Swapping side chains in a minibinder against a Vibrio transcription elongation factor

The target is a transcription elongation factor from Vibrio, or possibly one domain of it.

Target sequence: MDKTMLHHVIVEKLTHLHSVALSATQTAIDTATDQENAPEHKYDTLSLEAAYLAHGQAQRLQQCAKDINTFKSLPIKHFSEEDLCSLGALIEVNDENDEHKWFFISPVAGGLRFDFNGILIQLVTSESPLGKGLVKSRVGDEFDMNIADHQKTYEIMTLL

Starting binder sequence: MSPLEQLQEWMEDQVEYIERKLADPELSKGEAEELKGKLKEAKGILKHTKEAVEEEKEIEENN

All the structures and binding outcomes here come from computation, and none has been measured.

What happens with H48→M, in the binder's second helix? Computed binding stays about level. Methionine lies against the target's H55 as histidine did, which suggests that this contact does not need a ring. The starting design remains the parent, the best design so far and the basis of the next mutant.

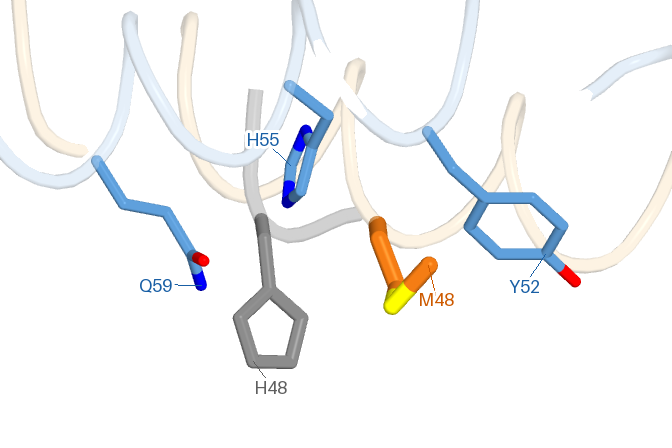
The H48→M swap, with the old side chain in gray, the new one in orange, and target residues Y52, H55 and Q59 in blue. Only one of the repeated predictions is pictured each time, with dashes for its possible hydrogen bonds; the text follows the consensus of the predictions, so the two can differ.

How does Y17→W, in the binder's first helix, compare? Predicted affinity is essentially unchanged. Tyrosine rested on the target's Y43 and hydrogen-bonded to the backbone of Y43 and D44. Tryptophan keeps the packing without those bonds, and binder Q14 now touches Y43 too. The bonds may be worth little, or the new contact may offset them. The swap is dropped.

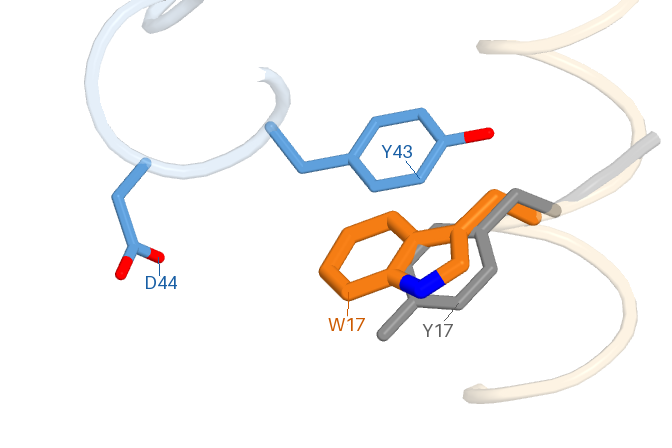
Y17→W beside target residues Y43 and D44.

What about I59→L, near the end of the binder's second helix? Computed binding goes up. Isoleucine touched only A65 on the target, whereas leucine also reaches H18 and I68. Nearby, binder E56 gains a hydrogen bond to target H18, and binder E55 settles against target Q62. Leucine is the same size as isoleucine but branches farther from the backbone, so shape probably explains the gain. This mutant becomes the parent.

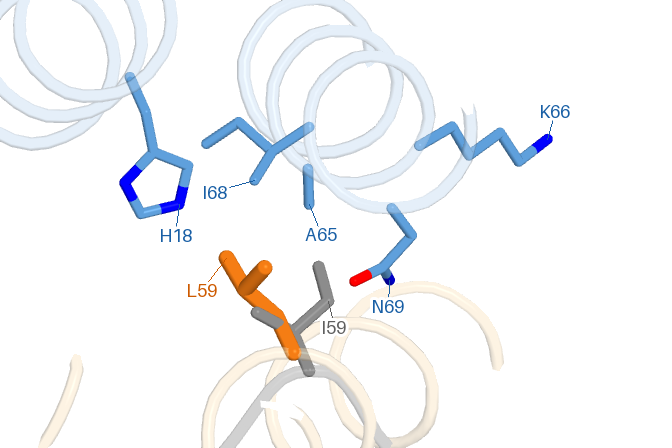
I59→L among target residues H18, A65, K66, I68 and N69.

At the binder's other end, what does P3→A do? Predicted affinity is lower. Proline, at the start of the first helix, sat against the target's L22, T25 and Q26, and alanine keeps only Q26. A lone methyl group seems too small to cover this patch, so the parent keeps proline.

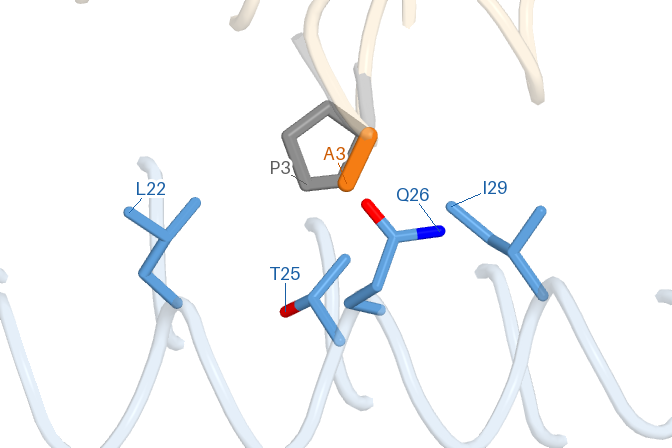
P3→A facing target residues L22, T25, Q26 and I29.

Back at binder position 48, how does H48→S fare? It is superior by the score. Serine still touches the target's H55 and adds a hydrogen bond to it, while binder E55 gains one to target N69. Histidine and methionine only leaned on H55, so a short side chain with a well-placed hydroxyl appears to suit that polar ring better. S48 joins L59 in the parent.

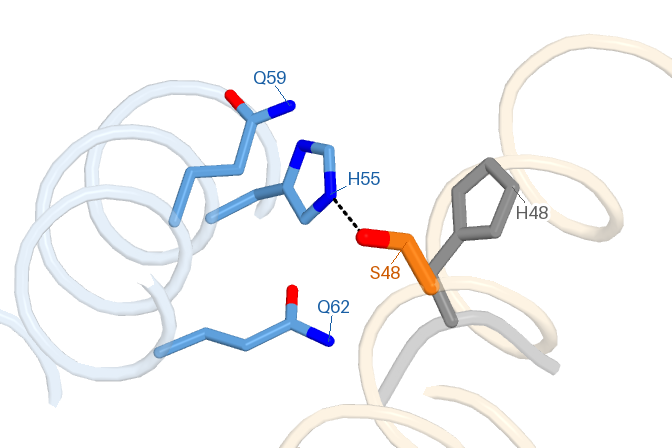
H48→S with target residues H55, Q59 and Q62.

What follows from I45→L, midway along the binder's second helix? Computed binding goes down. Leucine meets the same target residues as isoleucine, A51, Y52 and H55, so its own contacts do not explain the drop. Elsewhere, binder P3, L4 and A52 lose touch with target Q26, L61 and Q62 respectively, although binder E55 and N63 gain polar contacts. The altered branching may shift how the whole binder sits. Isoleucine stays.

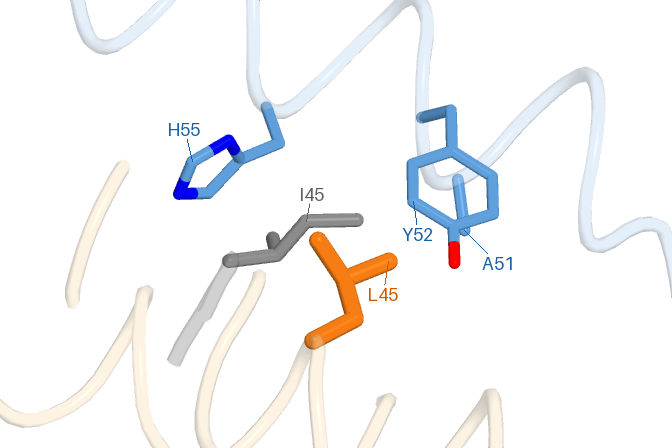
I45→L against target residues A51, Y52 and H55.

And I45→Q, at the same place? This mutant is inferior to the parent by the score. Glutamine holds on to the target's H55 but gives up A51 and Y52, and binder P3 slips off target T25. A polar amide is probably a poor match for the methyl group and aromatic ring that isoleucine covered. The parent is unchanged.

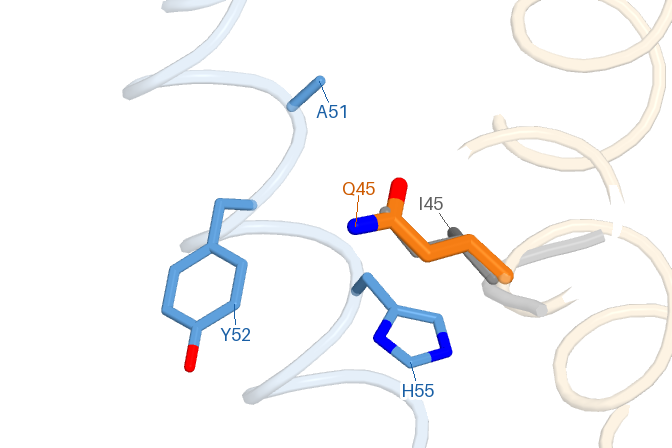
I45→Q against target residues A51, Y52 and H55.

Where does Y17→I leave the binder? Predicted affinity is about where it was. In this parent tyrosine lies against the target's Y43, while isoleucine only grazes K42. Binder Q14 and L59 pick up contacts with target L46 and N69 respectively. With tyrosine, tryptophan and isoleucine all faring alike, position 17 seems to contribute little. Tyrosine is retained.

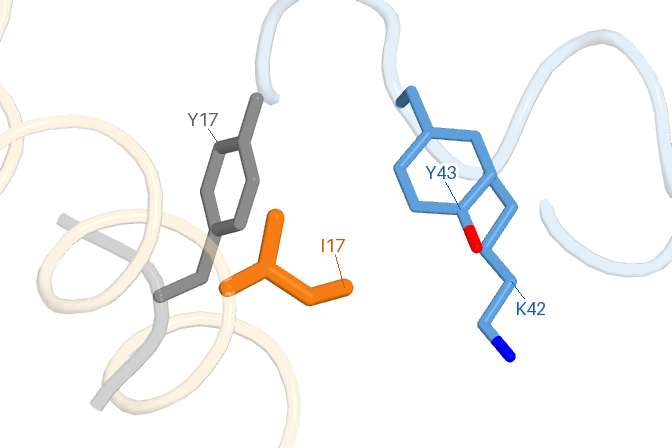
Y17→I near target residues K42 and Y43.

What if three binder swaps come together, P3→E/Y17→E/S48→L? Computed binding falls steeply, and the mutant is discarded. In the parent, P3 covers target L22, T25 and Q26, Y17 touches target Y43, and S48 bonds to target H55. The mutant cannot be placed reliably on the target, so there are no new contacts to read. A charge beside L22 and the missing serine hydroxyl are plausible costs, but no single swap can be blamed.

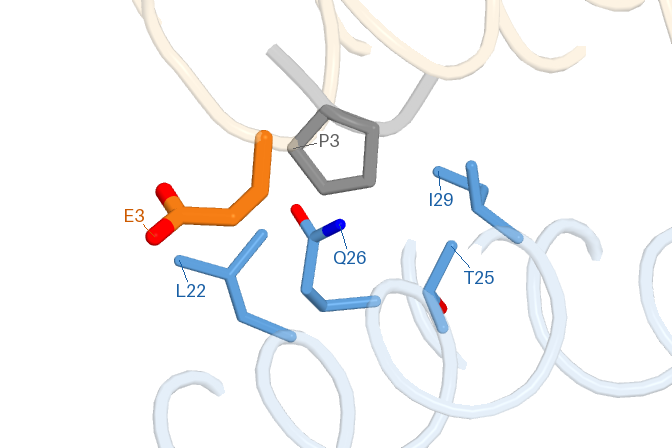
P3→E with target residues L22, T25, Q26 and I29.

How does the binder respond to L4→D, early in its first helix? Predicted affinity is far lower. Leucine nestled against the target's A58 and L61, and with aspartate no trustworthy bound arrangement emerges. Pressing a carboxylate onto nonpolar side chains strips away its water without offering a partner, which is the likely problem. Leucine stays.

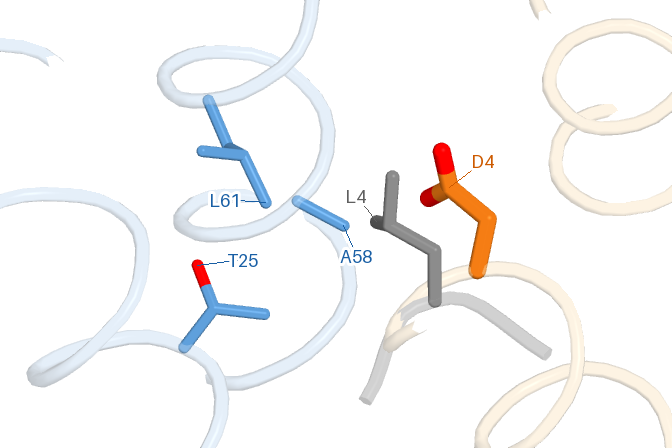
L4→D beside target residues T25, A58 and L61.

What is the effect of K38→L, in the binder's second helix? Computed binding goes down. In this parent lysine touches the target's loop residue T45 and hydrogen-bonds to it. Leucine cannot make that bond and lies against target L48 instead. The polar hold on the loop appears to be worth more than the nonpolar contact, and lysine is kept.

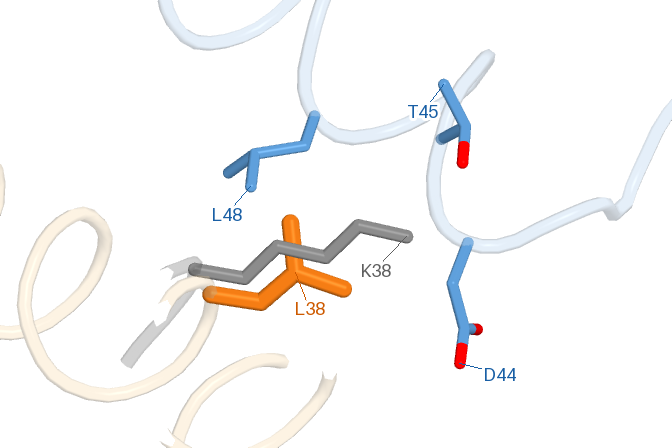
K38→L with target residues D44, T45 and L48.

What does N63→L do at the binder's C-terminus? By the score, the two designs are about even. Asparagine hydrogen-bonded to the target's K72, which leucine merely brushes. A bond at a flexible chain end competes with water and probably adds little. Binder L59 gains a contact with target N69, but the swap is not adopted.

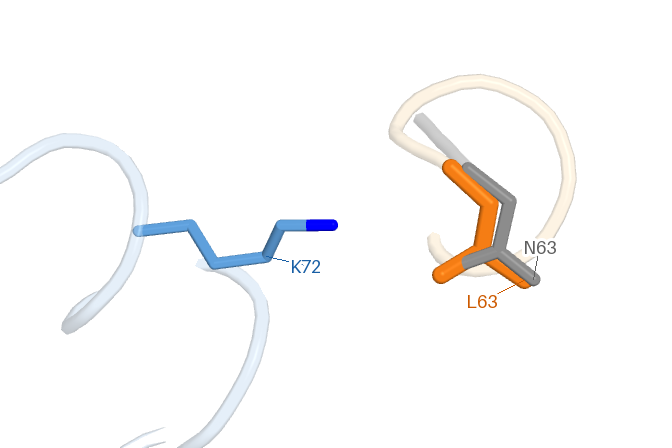
N63→L near target residue K72.

How about E33→K/G37→S/S48→H, all in the binder's second helix? Predicted affinity is lower. Positions 33 and 37 make no lasting contact with the target before or after, while histidine at 48 touches target H55 without serine's hydrogen bond. Binder E56 also lets go of target H18, though binder W10 and Q14 gain contact with target L46. The result fits the earlier preference for serine, but the other swaps may share responsibility. The parent stands.

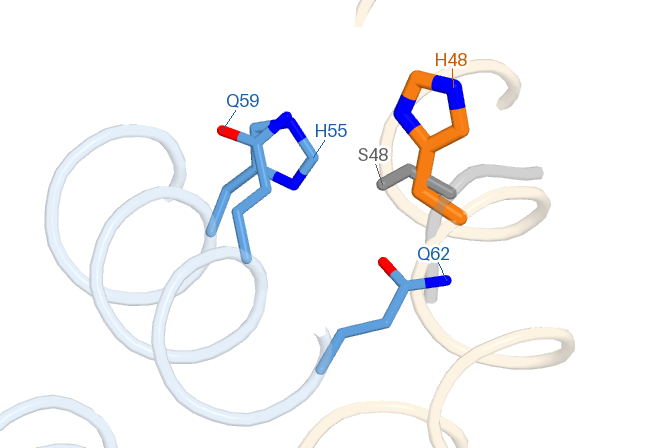
S48→H with target residues H55, Q59 and Q62.

Returning to binder position 3, what comes of P3→V? Computed binding goes up. Valine covers the target's L22, T25 and Q26, as proline did and alanine did not. Binder W10 and Q14 gain contact with target L46, and binder E55 trades packing against target Q62 and A65 for a salt bridge to K66. Binder L4 loses target L61. Since the local partners are unchanged, the gain may come from a subtly different seating of the helix. V3 enters the parent.

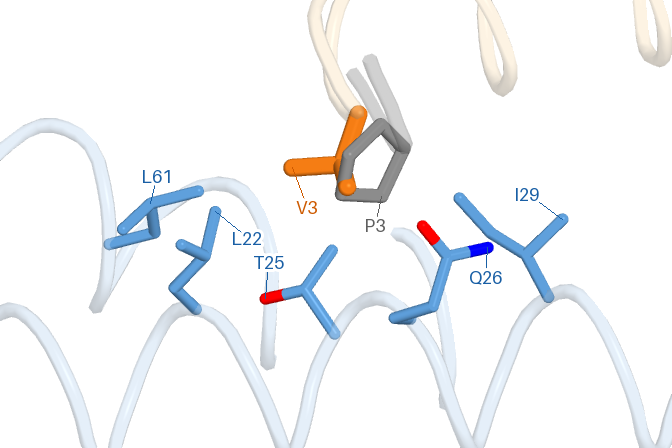
P3→V among target residues L22, T25, Q26, I29 and L61.

What does the combination Y17→I/G37→T/E41→V bring to the binder? Predicted affinity is higher. Glutamate 41 touched the target's L48 and hydrogen-bonded to Y52, and valine lies against both. Threonine 37 just reaches target L48, where glycine had no steady contact. Isoleucine 17 only skims target T45, whereas tyrosine rested on it and bonded to the Y43 backbone.

Further off, binder Q14 bonds to the backbone of target L46, binder K38 touches that same residue, and binder E55 bonds to target Q62. Binder L7 loses target I29 and A54, and binder I45 loses target Y52. A nonpolar valine beside a leucine and an aromatic ring is an appealing explanation, especially as Y17→I alone changed little in an earlier parent, but nothing separates it from its companions. All three swaps are carried forward.

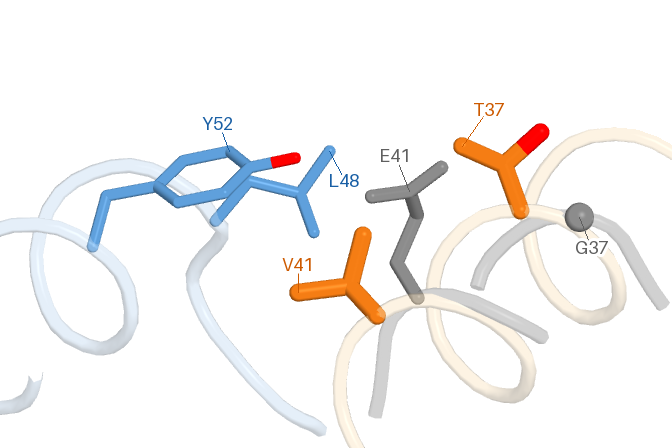
E41→V and G37→T beside target residues L48 and Y52.

And what of I18→W, in the binder's first helix? It is far inferior by the score. Isoleucine scarcely reached the target's L46, while tryptophan presses against L48. Binder W10, Q14 and K21 lose their packing against target T33, L46 and T45 respectively, although binder L7 gains target A54 and binder M11 gains target A51. The bulky ring may lever the helix away from the target's loop. The swap is rejected.

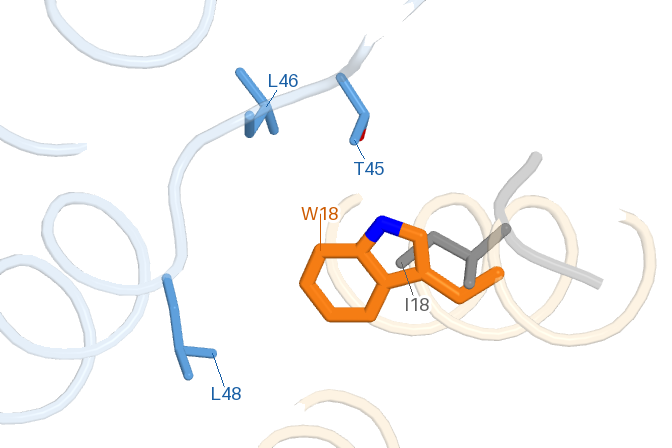
I18→W with target residues T45, L46 and L48.

The best design overall carries P3→V/Y17→I/G37→T/E41→V/H48→S/I59→L. Its predicted affinity is far higher than that of the starting design, and its interface is modelled with confidence.

Final binder sequence: MSVLEQLQEWMEDQVEIIERKLADPELSKGEAEELKTKLKVAKGILKSTKEAVEEEKELEENN

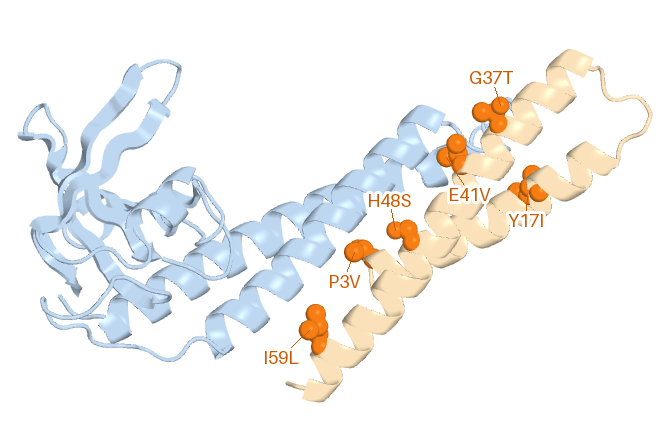
The final complex, with the target in pale blue, the binder in pale orange, and the side chains that differ from the start as orange spheres.

So what does this target want from a binder? Along the binder's first helix, the predictions favor a compact nonpolar residue at position 3, large enough to span target L22, T25 and Q26, and a leucine at 4 against target A58. Binder W10 covers a broad patch including target A32, L46 and A51, while binder Q6, Q14 and E55 supply polar links, though none of these was swapped to test its worth.

Along the second helix, they favor lysine at 38 bonding to the target's loop, isoleucine at 45 against target A51 and H55, serine at 48 bonding to H55, and leucine at 59. Valine at 41, against target L48 and Y52, is supported only as part of a combination. Binder positions 17 and 63 appear tolerant. The changes to avoid, by these predictions, are shrinking position 3 to alanine, replacing the lysine at 38 with leucine, putting leucine or glutamine at 45, and above all placing a negative charge at 4 or a bulky ring at 18.